# Side-chain requirements of a minibinder against ClpS

The target is the ATP-dependent Clp protease adapter protein ClpS from Neisseriaceae: MNNPTTRQDSDTLLQRQETPPLKRYGVFLLNDDYTTMEFVVEVLTEIFMLGEEQAVAVMLLVHHEGKGLCGTYTRDVAQTKQQQVMQRAKAQEFPLQCIVEEV

The starting design is a helical minibinder of 76 residues: MSLEERERERLLKRGRIEGLAAIYSALYFAEVKGNLSEEDRQAIRNIFESVISFFEAAGEEESARRAKRLKEEFFQ

Backbone model:
Amino acid sequence: MNNPTTRQDSDTLLQRQETPPLKRYGVFLLNDDYTTMEFVVEVLTEIFMLGEEQAVAVMLLVHHEGKGLCGTYTRDVAQTKQQQVMQRAKAQEFPLQCIVEEV
Amino acid sequence: MSLEERERERLLKRGRIEGLAAIYSALYFAEVKGNLSEEDRQAIRNIFESVISFFEAAGEEESARRAKRLKEEFFQ
Repeated sequence: MNNPTTRQDSDTLLQRQETPPLKRYGVFLLNDDYTTMEFVVEVLTEIFMLGEEQAVAVMLLVHHEGKGLCGTYTRDVAQTKQQQVMQRAKAQEFPLQCIVEEV
Repeated sequence: MSLEERERERLLKRGRIEGLAAIYSALYFAEVKGNLSEEDRQAIRNIFESVISFFEAAGEEESARRAKRLKEEFFQ
């Protein structure tokens, strides 16, 4: 007896309802007067995997608007990215700030 | 890589970033201003052409191709 379509797996439907989507977090760079353009582009290409054109565009948004979105991730990944940025900035003594915000 | 090669590579990368930044700054200005005059459009075209010439002279052929594509998309 083969009547699968109208029955639609109710366990699948209940499983979908019981598993809410993961929250998304944006990782942002903040503008400052001391961090070089080259360092910001390096961070964007190496940590956030942006292409060079995209990285330059984001770097200029940071400069002109004070803040620029680098990428959107799950919470743990976003926090890891933030930590990687802060560690690199500290190593080169740049005051670059990186924040994580729910989006 | 030798010290000289690392320094040369660093300077070439800086030039590439500065060229791209000039293009994207012009595009940002165009977006903010809106209603571009013919003088505005010619100024933006001159920036593209100068950066493309710089990339070609520096042997940055991929960067030159990307800049040409952006120019074509902006002025079509």

The site lies on the target's helices. Met37, Val41, Val56, Ala57, Leu60 and Leu61 provide a nonpolar surface, accompanied by His64 and the acidic Glu38, Glu52, Glu53 and Glu65. Every structure and outcome described here is a model prediction, and none comes from experiment.

Each step applies mutations to the incumbent, the best design so far, and is judged against it. The first incumbent is the starting design, which the model cannot place on the target with confidence.

## Along the binder's first helix

Step 1 introduces R14K and Y28K, and predicted binding worsens. The mutations shorten one basic side chain and replace an aromatic ring with a flexible, charged chain. Neither design has a dependable pose, so contacts cannot explain the loss.

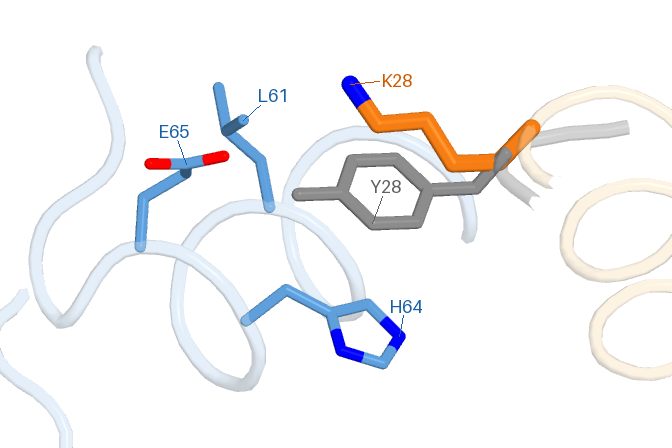
Y28K is shown near target Leu61, His64 and Glu65, with the old side chain in gray, the new one in orange and target residues in blue. Dashes in these pictures mark polar contacts in a single prediction; the description keeps to bonds found in a majority of the models.

Carrying S25H, Y28F and R66N in step 2, the binder is predicted to bind worse than the incumbent. Helix 1 gains an imidazole and loses a tyrosine hydroxyl, while helix 3 loses a positive charge. Placement remains uncertain, and the cause is unresolved.

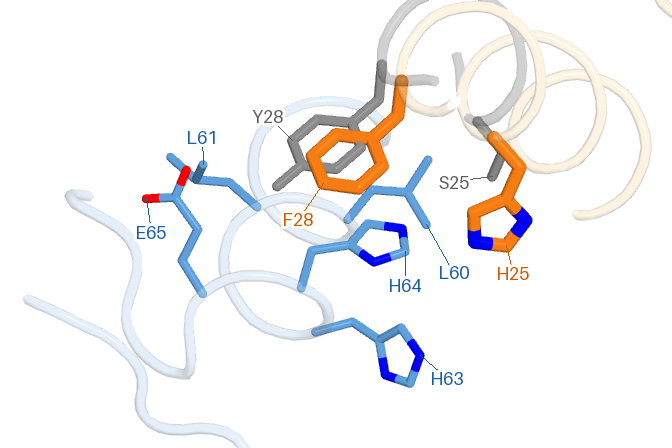
Y28F and S25H are shown with target Leu60, Leu61, His63, His64 and Glu65.

If K13L, R16Q and L20M are made, as in step 3, binding is likely to be poorer. Removing two positive charges may be unhelpful against an acidic site, but there is no reliable pose to support that reading. The starting design remains the incumbent.

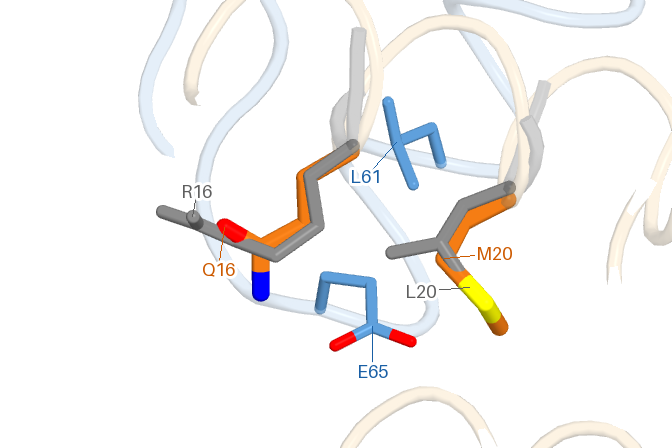
L20M and R16Q are shown with target Leu61 and Glu65, the old binder being laid onto the new pose.

When L20W and Y24F are applied in step 4, predicted binding strengthens greatly. A defined pose emerges, in which binder Trp20 rests against target Glu53 and Val56, and binder Phe24 against target Glu53 and Ala57. The broad indole and the hydroxyl-free phenyl ring plausibly suit these small nonpolar residues and the aliphatic part of the glutamate. Their separate contributions are unknown, and both are carried forward.

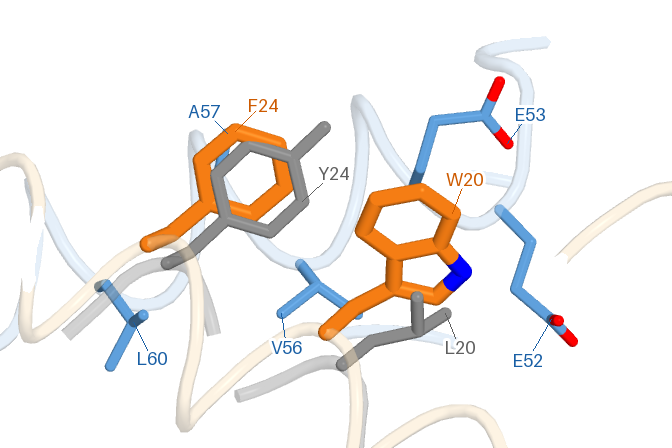
Y24F and L20W are shown with target Glu52, Glu53, Val56, Ala57 and Leu60.

## Polar contacts with target His64, Glu53 and Glu38

For the S25D, A57S and L70K variant of step 5, predicted affinity rises relative to the incumbent. Binder Ser25 only grazes target Leu60 and His64, whereas Asp25 forms a hydrogen bond to His64. On helix 3, binder Lys70 forms a salt bridge with target Glu53, where leucine had no lasting contact. Binder Phe24 also gains target Val56, while binder position 57 stays out of the interface. The two new polar pairs are plausible sources of the gain, and all three mutations enter the incumbent.

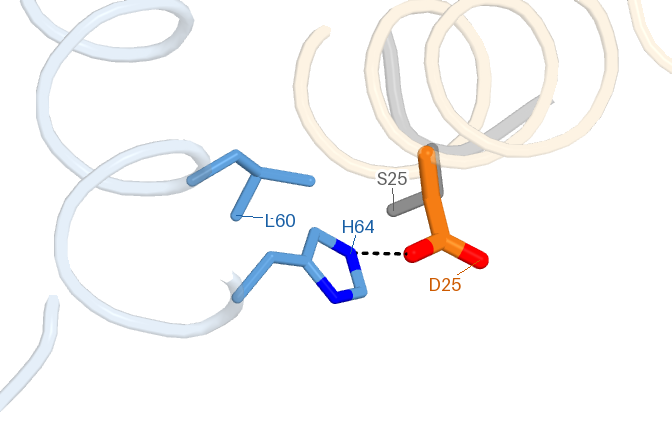
S25D is shown with target Leu60 and His64.

Step 6 brings R14K and W20H, and the binder is now expected to bind the target far less readily. In the incumbent, binder Arg14 forms a salt bridge with target Glu38, and binder Trp20 covers target Glu53 and Val56. The variant can no longer be placed reliably. Histidine is smaller and more polar than tryptophan and may cover the patch poorly, although the lysine could share the blame.

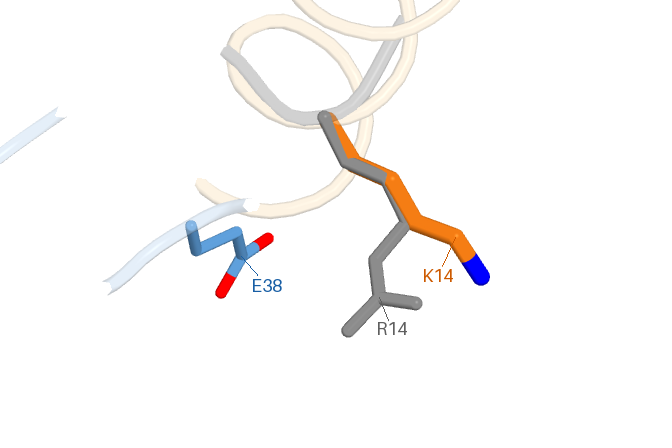
R14K is shown with target Glu38, the variant being laid onto the earlier design's pose.

Predicted binding with K13G and R14Y, in step 7, worsens sharply. Binder Tyr14 lies against target Glu38 but cannot replace the charge pairing of arginine, and Gly13 gives up a marginal contact with target Glu52. Binder Ile17 and Phe24 both lose target Val56, so the disturbance extends to the nonpolar center. Glycine, a poor helix former, may add to the cost.

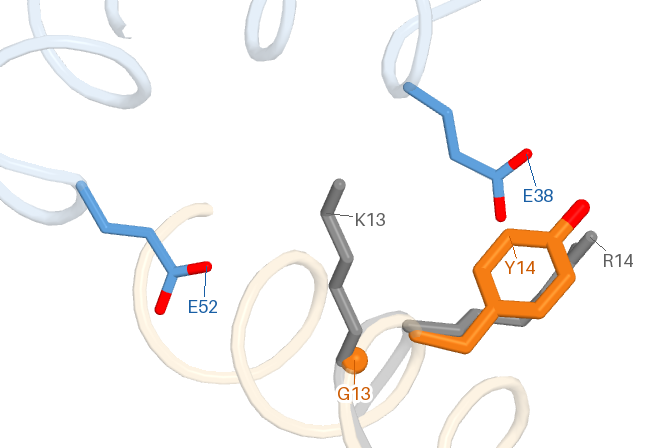
R14Y and K13G are shown with target Glu38 and Glu52.

## The surface around target Val41 and Val56

Carrying I17F and D25S in step 8, the binder is predicted to bind far worse than the incumbent. Binder Ile17 fits against target Glu38, Val41 and Val56. Phenylalanine keeps the first two and reaches target Met37 and Met59, but loses Val56, as does binder Phe24. Binder Ser25 forfeits the hydrogen bond to target His64 and only brushes Leu60. The ring's wider reach evidently does not compensate for the lost contacts.

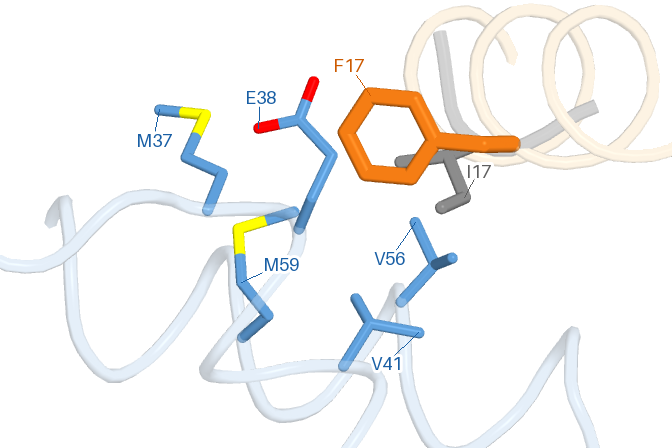
I17F is shown with target Met37, Glu38, Val41, Val56 and Met59.

If R14A and I17V are made in step 9, binding is likely to be poorer. Binder Ala14 loses the salt bridge to target Glu38. Binder Val17, one carbon smaller than isoleucine, retains target Val41 and Val56 but no longer reaches Glu38. Both mutations thus withdraw from the same glutamate, which may account for the decline.

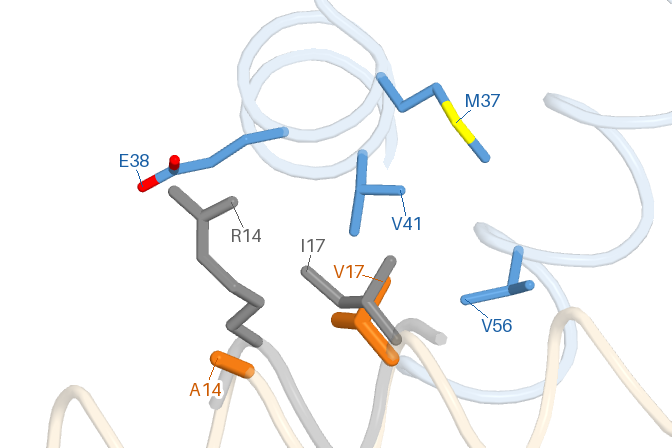
I17V and R14A are shown with target Met37, Glu38, Val41 and Val56.

When K13G and R14K are applied in step 10, predicted binding weakens. Binder Gly13 again loses the faint contact with target Glu52, and Lys14 makes only a glancing contact with target Glu38. Charge alone seems insufficient for the salt bridge, which may need the reach and broad guanidinium group of arginine. This variant differs from that of step 7 only at position 14, and its smaller loss suggests that lysine is better tolerated than tyrosine.

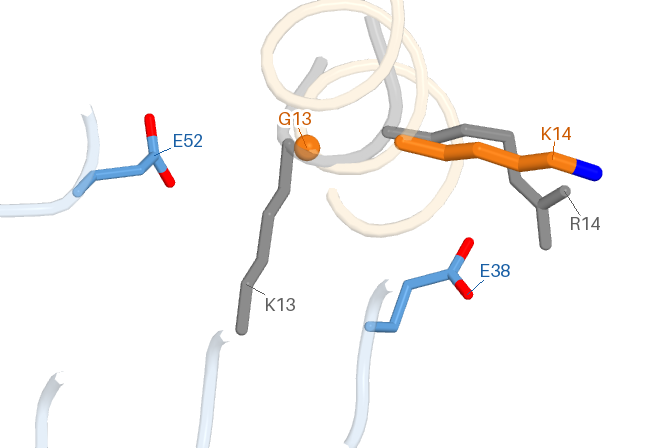
R14K and K13G are shown with target Glu38 and Glu52.

For the R16N and A21L variant of step 11, predicted affinity falls steeply. In the incumbent, binder Arg16 lies along target Glu52 and forms a salt bridge with it, while binder Ala21 sits lightly against target Met37, Val56 and Leu60. The variant adopts a different pose in which neither new residue holds a contact. Loss of the charge pair and crowding by leucine are both possible causes.

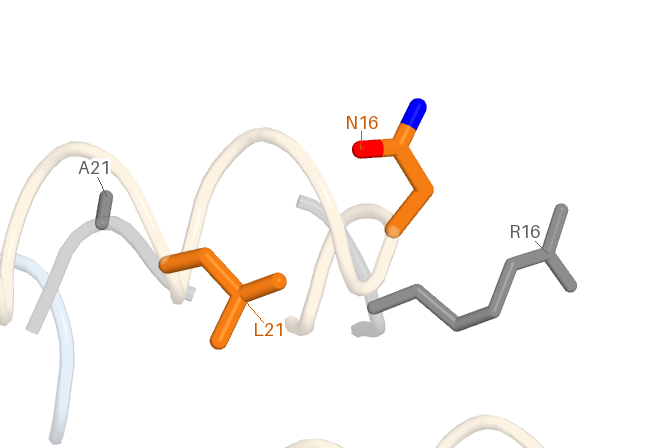
A21L and R16N are shown with the old binder laid onto the new pose, and no target residue is close enough to be drawn.

Step 12 brings K13N, A21L and D25S, and the binder is expected to bind the target far less readily. Binder Leu21 now presses against target Val56, while binder Phe24 loses that residue. Binder Ser25 again lacks the bond to target His64, and Asn13 drops the weak contact with target Glu52. Both Leu21 variants fare badly, consistent with limited room at this position, though neither isolates the mutation.

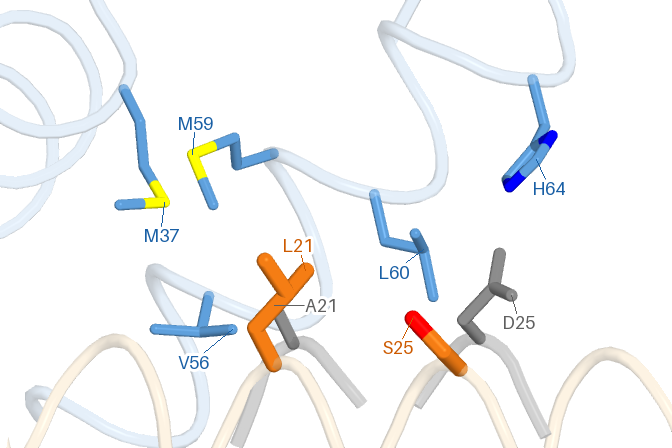
A21L and D25S are shown with target Met37, Val56, Met59, Leu60 and His64.

Predicted binding with I17V and Y28W, in step 13, worsens markedly. Binder Val17 keeps only target Val41, losing Glu38 and Val56. Binder Tyr28 spans target Leu61, His64 and Glu65, whereas the bulkier tryptophan meets His64 alone. The loss exceeds that of step 9, which also includes I17V, suggesting that the indole fits this end of the site poorly.

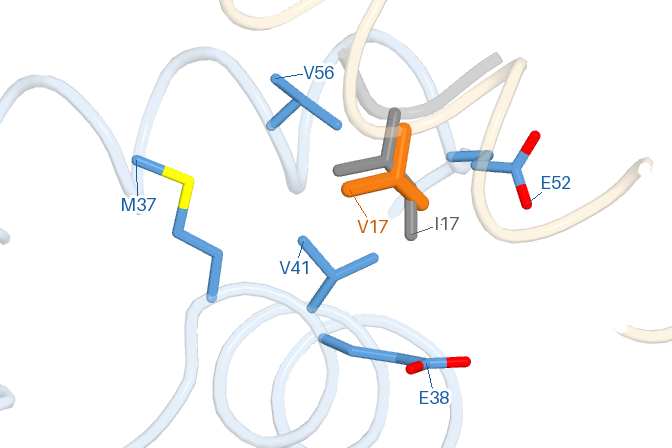
I17V is shown with target Met37, Glu38, Val41, Glu52 and Val56.

## The binder's third helix and outlying positions

Carrying L11E and R66S in step 14, the binder is predicted to bind better than the incumbent. Binder position 11 has no persistent target contact with either residue. Binder Ser66 forms a hydrogen bond to target Glu53 in place of the arginine's salt bridge. The contacts do not readily explain the gain, although binder Lys70 already pairs with Glu53 and a second positive charge may be unnecessary. Both mutations are carried forward.

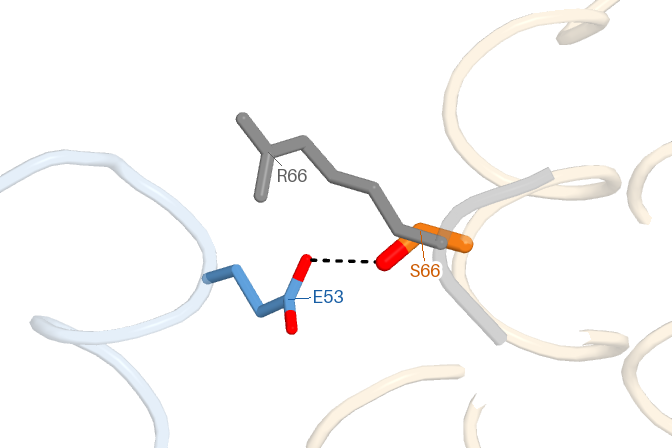
R66S is shown with target Glu53.

If I17V and S66W are made in step 15, binding is likely to be much poorer. The pose changes: binder Val17 loses all of isoleucine's contacts, and Trp66 loses the hydrogen bond to target Glu53. Valine keeps some of its contacts in steps 9 and 13, so the bulky tryptophan may be what dislodges the binder here.

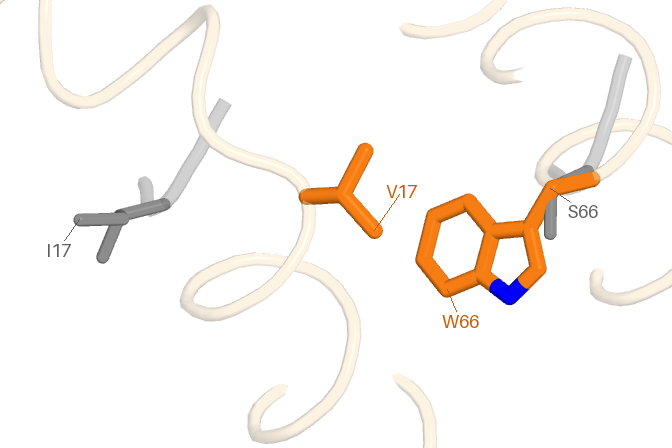
I17V and S66W are shown with the old binder laid onto the new pose, and no target residue is close enough to be drawn.

When N46D and F74A are applied in step 16, predicted binding weakens greatly. Neither binder position, on helices 2 and 3 respectively, engages the target consistently before or after. The pose nevertheless shifts, and binder Ile17 loses target Glu38. The effect is presumably indirect, perhaps because Phe74 supports the binder's fold or because added negative charge is unfavorable.

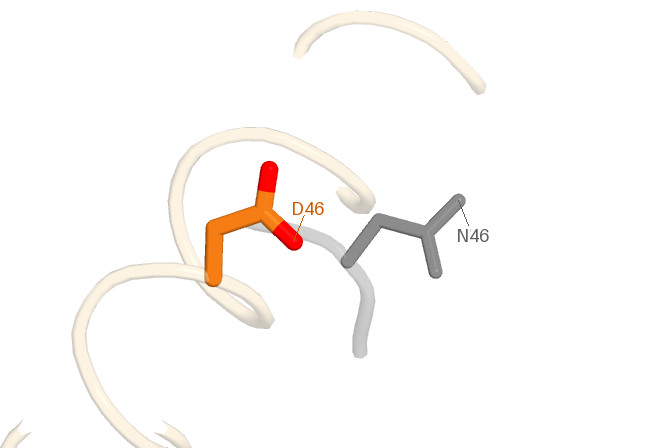
N46D is shown with the old binder laid onto the new pose, and no target residue is close enough to be drawn.

## The assembled interface

The best design overall comes from step 14 and carries L11E, L20W, Y24F, S25D, A57S, R66S and L70K. It has a confidently modelled interface and is predicted to bind far better than the starting design.

Its sequence is: MSLEERERERELKRGRIEGWAAIFDALYFAEVKGNLSEEDRQAIRNIFESVISFFESAGEEESARSAKRKKEEFFQ

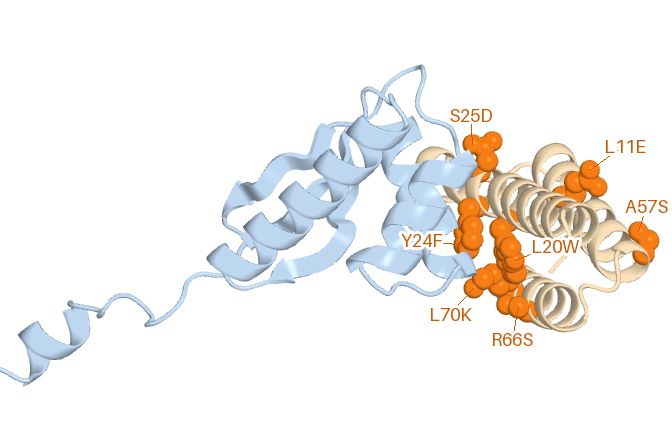
The final complex is shown with the target in pale blue, the binder in pale orange and the side chains that differ from the start as orange spheres.

The predictions favor a nonpolar strip on binder helix 1, with Ile17 against target Glu38, Val41 and Val56, and the aromatic Trp20 and Phe24 over target Glu53, Val56 and Ala57. A small residue such as alanine appears to suit binder position 21. At the far end, binder Asp25 lies against target Leu60 and hydrogen-bonds to His64, while binder Tyr28 spans target Leu61, His64 and Glu65 and hydrogen-bonds to Glu65.

Around this strip, the predictions favor partners for the target's glutamates: binder Arg14 for Glu38, Arg16 for Glu52, and Lys70 with the small, polar Ser66 for Glu53. Binder Glu18 leaves a like charge close to target Glu38, a possible liability that no step tests.

Because mutations always occur in combination, the cautions are inferences. The predictions disfavor replacing binder Arg14 or Arg16, making position 17 larger or smaller, shrinking Trp20, returning Asp25 to serine, and adding bulk at position 21 or tryptophan at 28 or 66. They also caution against treating residues outside the interface, such as binder Asn46 and Phe74, as free to change.